Designing a minibinder against a bacterial YecA family protein

The target, a bacterial YecA family protein or possibly one domain of it: MLTTDQMPDYQRLEKLLGTMSADMGASELHGVISGLICAGSAEAPVDWIAAFIEAWPEGDLLAQETREMIGQLYYAARHQITQEELTFMPLLPEDDEAISTRAKALSEWCEGYLYGLGLAGVTEQMLSGDSKEAIQDLAHFTRLDYDQLESGEATEVAYVELQEFLKVVTLLMWEELFEIRGESNADE

The starting minibinder, 67 residues long: SRLEKIIEKLADVIERSIESYSEFKKNQGKGDKDNQLPDFLLFILRRMRQLYDSYLPIYLEKIFSSN

A model of the two together, with the target as the first chain:
Amino acid sequence: MLTTDQMPDYQRLEKLLGTMSADMGASELHGVISGLICAGSAEAPVDWIAAFIEAWPEGDLLAQETREMIGQLYYAARHQITQEELTFMPLLPEDDEAISTRAKALSEWCEGYLYGLGLAGVTEQMLSGDSKEAIQDLAHFTRLDYDQLESGEATEVAYVELQEFLKVVTLLMWEELFEIRGESNADE
Amino acid sequence: SRLEKIIEKLADVIERSIESYSEFKKNQGKGDKDNQLPDFLLFILRRMRQLYDSYLPIYLEKIFSSN
């Protein structure tokens, strides 16, 4: 146990969320949590997660494993978004999955992220012009039709660059909203 | 500084995206028929460039004000 996986395993979490009849998959869940971290109070992501898992049966081993993996996901996201190193990554399917599957998951991450920002009370009036446009870009991306994606080198490159875009946007939103939130979260 | 690292990341992504887009346009010079993906790449490049242009002056002002 010399290394710990800061992110939970995508496939296992995806499967367990399905077993729990959750209404979102692993990528969307990570998006919601990330948006709440960027924009919400320190309690907001924890409170939301508590409500998200509230209906799951006590004493169920699969429910317990799923709660633990969501906790792991929260702490990994919090660490990666707030630390000095640029280690943040959206939780996504493995590289050997079909490009349409991976692109759809990335789109679901964007939907979750926007939802998380909204839960935290972010409105477009609160954002700088650049941040507002970046958020509109994410919304636009969620509306594209991924059934028509062709596999190929250009498609793979675009997938990678979109991931890099989401990483940068998330980190910039943390910096922008953290400065605004600093007065409401001042060291306490 | 995180802002410096973010600006360096933006510059790197912009450079790679320009190269990738140039190769795409060279191969597509005769046709104008695209699927959604090349439009995504151009869209990403435009936005990343916009973010870079917005944050670079802020970073430079910080450095020069510190000196």

The site is a largely helical surface where hydrophobic target residues, including F141, L162, F165, V168 and L172, lie among acidic ones such as D137, E161 and E175. Two binder helices rest against it. Target residues named here are all numbered 80 or above, and lower numbers belong to the binder. Structures and outcomes alike are computed, not measured, with each mutation's effect inferred from how a model rates the interface. Each candidate is made from and compared with the working design, the best so far.

1. What does I6->R, in the binder's first helix, do to the starting design? Prediction: Computed binding goes down. I6 rests against target L86, L171 and L172, whereas the arginine variant cannot be placed reliably. A charged side chain probably suits this cluster of leucines poorly, and I6 stays.

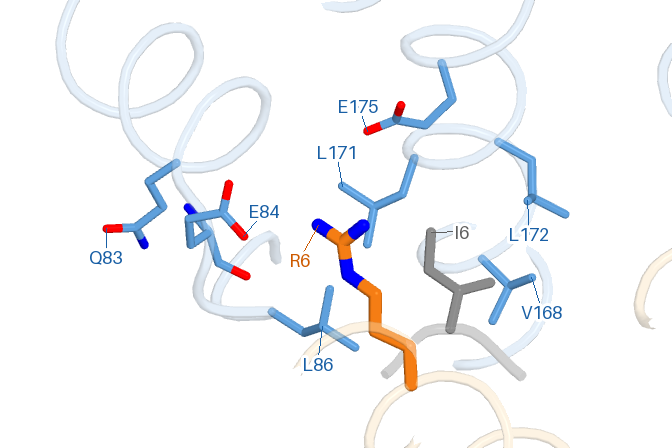
I6->R laid onto the earlier design's pose, with the old side chain gray, the new one orange and target residues, including L86, L171 and L172, blue. Each close-up shows one of several predicted models, with close polar atoms joined by dashes; the description keeps to bonds found in a majority of the models.

2. How does L37->W, in the second helix, compare? Prediction: The mutation is predicted to be neutral. L37 contacts target L149, T155 and A158. The position of the larger tryptophan is uncertain, so the contacts do not explain why it is tolerated. The working design keeps leucine.

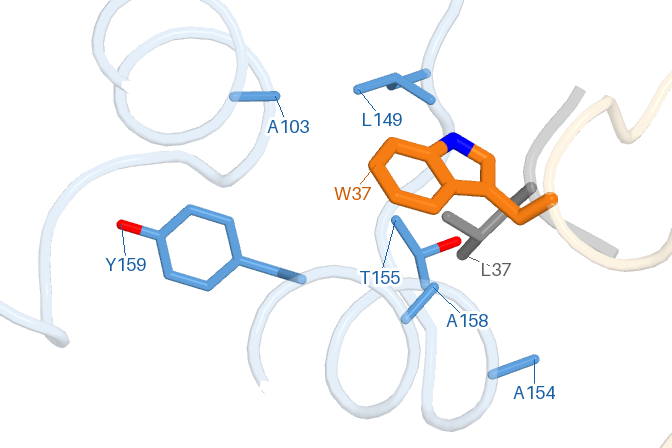
L37->W beside target L149, T155, A158 and Y159.

3. What follows from S17->K in the first helix? Prediction: Predicted affinity falls. S17 only grazes target E161. A lysine might be expected to pair with that acid, but the candidate has no dependable modelled arrangement, and the loss goes unexplained. Serine is retained.

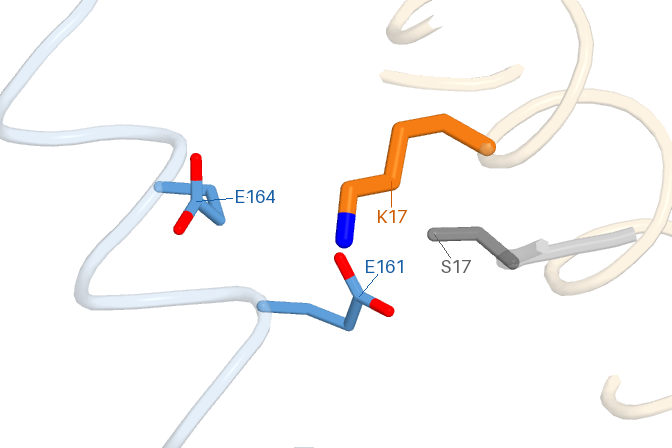
S17->K overlaid on the earlier pose, with target E161 and E164.

4. How does V13->L/I44->V, with a mutation in each helix, fare? Prediction: Predicted affinity rises. V13 packs against target E164, while the longer leucine also reaches E161 and F165. At position 44, the smaller valine keeps target F165 and exchanges L162 for D137. Elsewhere, binder F40 picks up L162, and R2 gains contact with T82 and a hydrogen bond to the Q80 backbone, while Q50 loses its hydrogen bond to E133. The pair may fit more snugly around F165, though neither mutation can be credited alone. Both enter the working design.

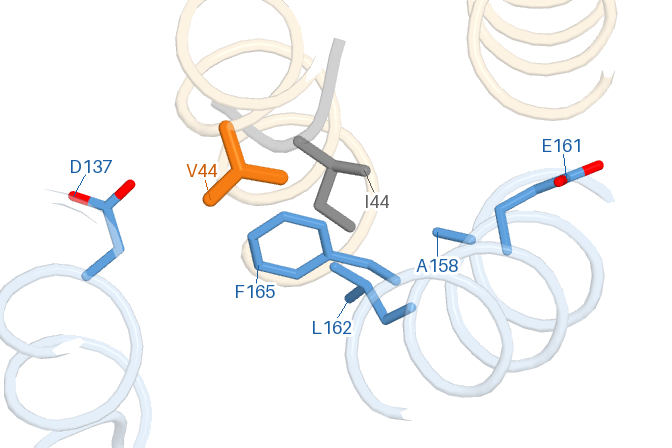
I44->V with target D137, L162 and F165.

5. What is the effect of R2->K/F40->E? Prediction: Computed binding drops sharply. In the first helix, R2 forms hydrogen bonds to the target backbone at Q80, I81 and Q83, and a salt bridge with E175. In the second, F40 nestles among target D137, H140, F141, L144 and L162. Neither replacement can be located with confidence, and this candidate cannot separate their effects. It is set aside.

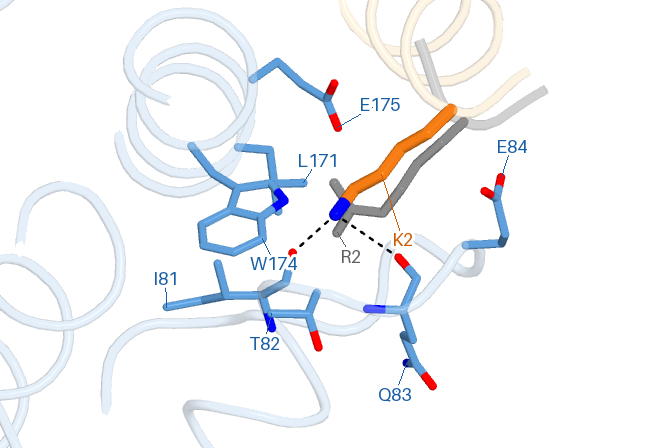
R2->K near target I81, Q83, E84 and E175.

6. What does F40->E do alone? Prediction: Predicted affinity is far lower, so this mutation suffices for a large loss. No reliable pose emerges. Glutamate presumably cannot replace the ring's packing against target F141, L144 and L162, and it would bring a negative charge close to D137. F40 remains.

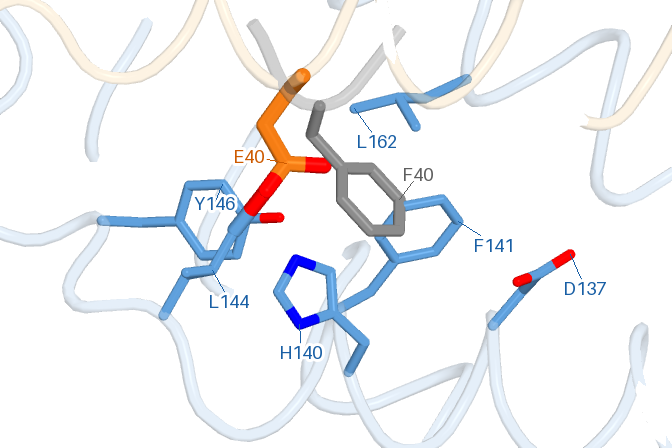
F40->E among target D137, H140, F141, L144 and L162.

7. What about the opposite charge, F40->R? Prediction: This mutation is predicted to be strongly deleterious. Arginine could in principle pair with target D137, yet its placement is unresolved. Since both charges fare badly, the likelier cause is the loss of a nonpolar ring from a largely hydrophobic pocket, where any charge is costly to bury. The working design is unchanged.

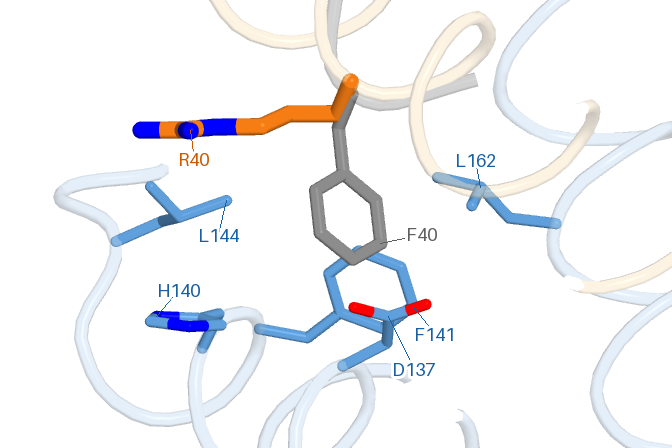
F40->R among target D137, H140, F141, L144 and L162.

8. How does P38->M, near the start of the second helix, change things? Prediction: Computed binding goes up substantially. Proline contacts target A154, T155 and A158, and methionine keeps only A154 and A158, so the contacts alone do not explain the gain. One possibility lies in the backbone: methionine restores the amide hydrogen that proline lacks and removes its rigid ring, perhaps letting the helix settle better. M38 is carried forward.

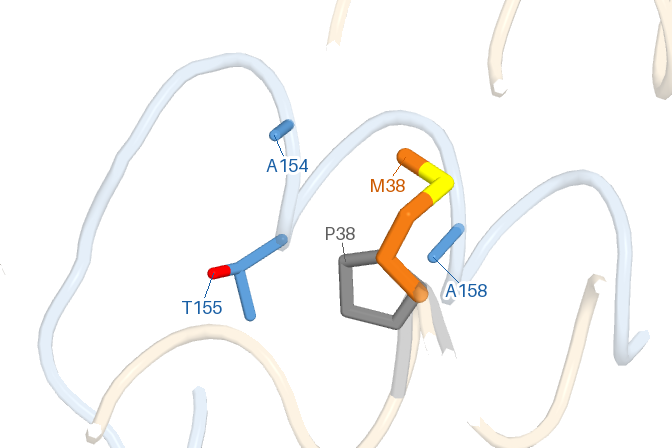
P38->M beside target A154, T155 and A158.

9. Where does R2->K/Q50->A rank? Prediction: It ranks about level with the working design. K2 preserves the hydrogen bonds to the backbone of target I81 and Q83, but gives up the E175 salt bridge and the T82 contact. In the second helix, Q50 merely brushes target D130 and E133, and alanine still brushes D130, so there seems little to lose there. Neither mutation is adopted from this candidate.

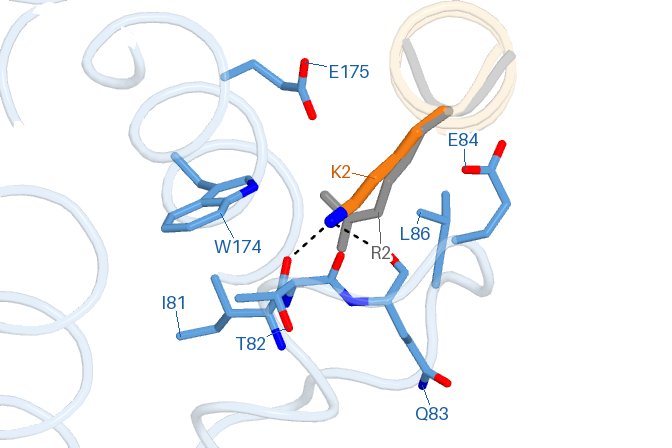
R2->K with target I81, T82, Q83, L86 and E175.

10. What happens with R2->K by itself? Prediction: Predicted affinity is essentially unchanged. Lysine again bonds to the backbone of target I81 and Q83 and lies against E84 and L86. The missing salt bridge with E175 therefore appears dispensable while those contacts persist. R2 stays in place.

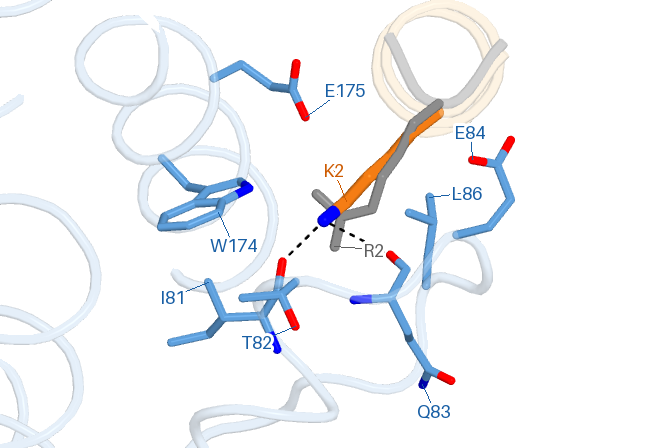
R2->K with target I81, Q83, E84, L86 and E175.

11. How does the working design respond to L37->Y? Prediction: Predicted affinity falls steeply. By now L37 is surrounded by target A103, F141, Y146, L149, T155, Y159 and L162, and tyrosine finds no trustworthy placement. Size alone is a doubtful explanation, because tryptophan is neutral in the starting design. The pocket may have tightened since then, or it may disfavor a buried hydroxyl. Leucine is kept.

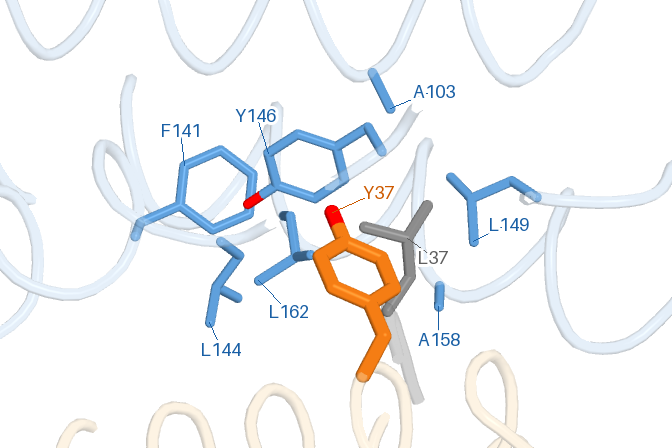
L37->Y superimposed on the earlier pose, among target F141, Y146, L149 and L162.

12. What comes of V44->I/Y55->S, both in the second helix? Prediction: The candidate ranks far worse. Y55 lies against target L172 and forms a hydrogen bond with E176, whereas the short serine hardly reaches L172 and loses that bond. I44 keeps target D137 and F165 and adds L162, while binder L41 loses its own contact with L162. Lost packing at position 55, crowding at position 44, or both could be responsible. Neither is carried forward.

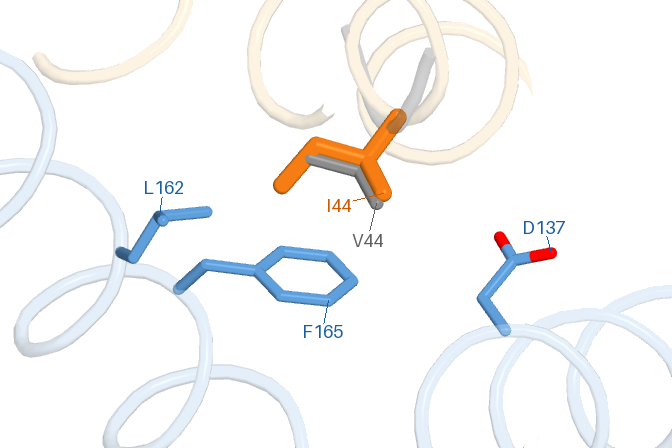
V44->I beside target D137, L162 and F165.

13. What does L10->F do in the first helix? Prediction: Computed binding goes down markedly. L10 sits against target V168, and the phenylalanine variant has no well-defined pose. Both side chains are hydrophobic, so shape is the plausible problem: a rigid ring may not fit between the helices. L10 is retained.

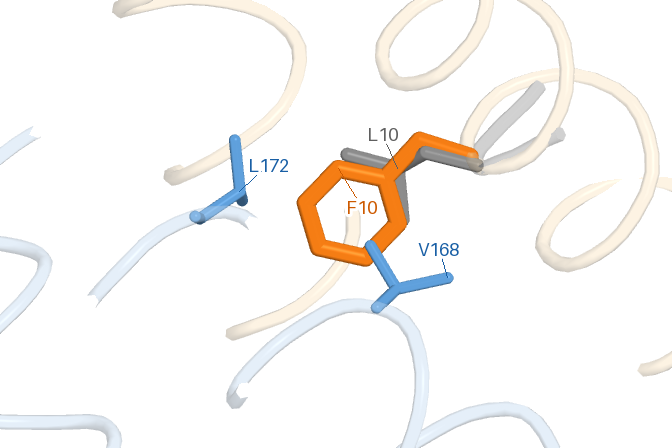
L10->F with target V168 and L172.

14. How does Y55->E compare? Prediction: The mutation is predicted to be neutral. Glutamate still packs against target L172, although the hydrogen bond to E176 gives way to a close approach of like charges. Farther off, binder Q36 gains packing with D145 and L149, while L37 loses F141 and Y146. This suggests that reaching L172 matters more at position 55 than bonding to E176. The working design keeps tyrosine.

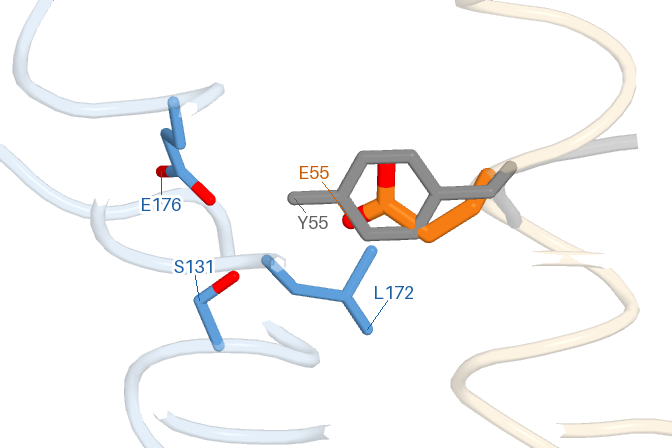
Y55->E near target S131, L172 and E176.

15. What results from Q50->A/Y55->W? Prediction: Predicted affinity is higher. Tryptophan gives up tyrosine's hydrogen bond but spreads its larger ring over target L172, E175 and E176. Position 50 remains at the margin, just touching D130, and binder R47 shifts its packing from D137 to F165. Because Q50->A makes little difference alongside R2->K, tryptophan is the likelier contributor, though it is not tested alone. Both mutations join the working design.

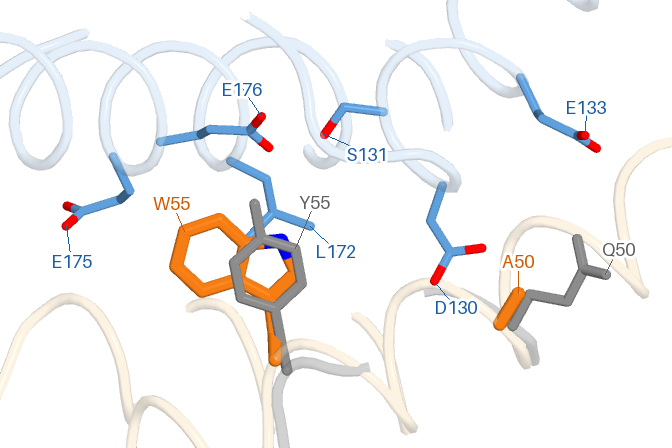
Q50->A/Y55->W with target D130, E133, L172, E175 and E176.

16. How does R2->K/S20->D, both in the first helix, fare? Prediction: The pair is predicted to be strongly deleterious. R2 engages the target from Q80 to E84, along with L86 and E175, and S20 forms a hydrogen bond with E161. Neither new side chain can be placed reliably. R2->K alone is neutral in an earlier working design, so suspicion falls on aspartate, which would put a negative charge beside E161. The candidate is not adopted.

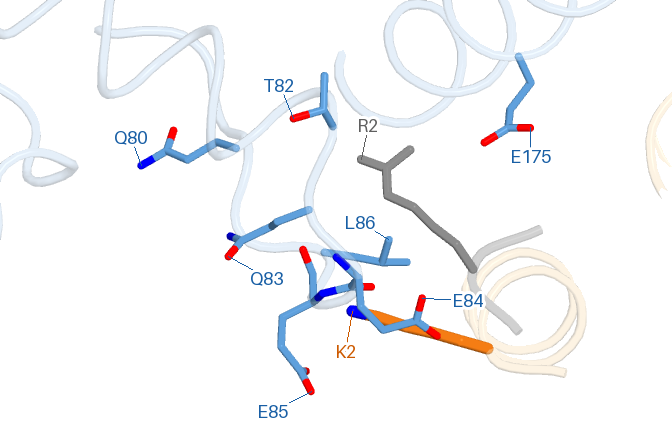
R2->K laid onto the earlier pose, with target Q80, Q83, E84 and E175.

The best design is candidate 15, which carries V13->L/P38->M/I44->V/Q50->A/Y55->W. It ranks far better than the starting design, and its interface is predicted with confidence.

Its sequence: SRLEKIIEKLADLIERSIESYSEFKKNQGKGDKDNQLMDFLLFVLRRMRALYDSWLPIYLEKIFSSN

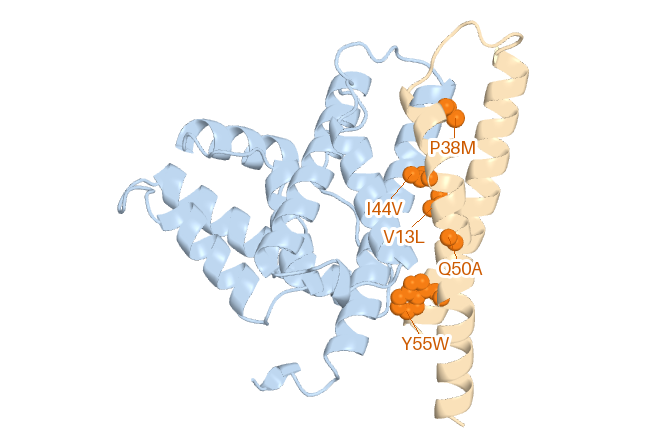
The whole final complex, with the target pale blue, the binder pale orange and the side chains that differ from the start as orange spheres.

For this target, the predictions favor a closely fitted hydrophobic face spanning both binder helices. On the first, aliphatic side chains suit positions 6, 10 and 13: I6 meets target L86, L171 and L172, L10 covers V168, and L13 reaches F165. On the second, leucine at 37 and phenylalanine at 40 fill the region around target F141 and L162, while V44, favored together with L13, joins M48 against F165. Methionine in place of proline at 38 gives the largest predicted gain. Position 55 appears to need enough length to reach target L172, with tryptophan in the best-ranked design.

Polar contacts border this face in the model. Either arginine or lysine at position 2 can bond to the target backbone around I81 and Q83. Binder R16 and S20 engage target E161, and R47 pairs with E133 and D137, although these are not probed individually.

The predictions argue against arginine at 6, either charge at 40, phenylalanine at 10, tyrosine at 37 and lysine at 17. With less certainty, since each comes paired with another mutation, they also discourage aspartate at 20 and serine at 55.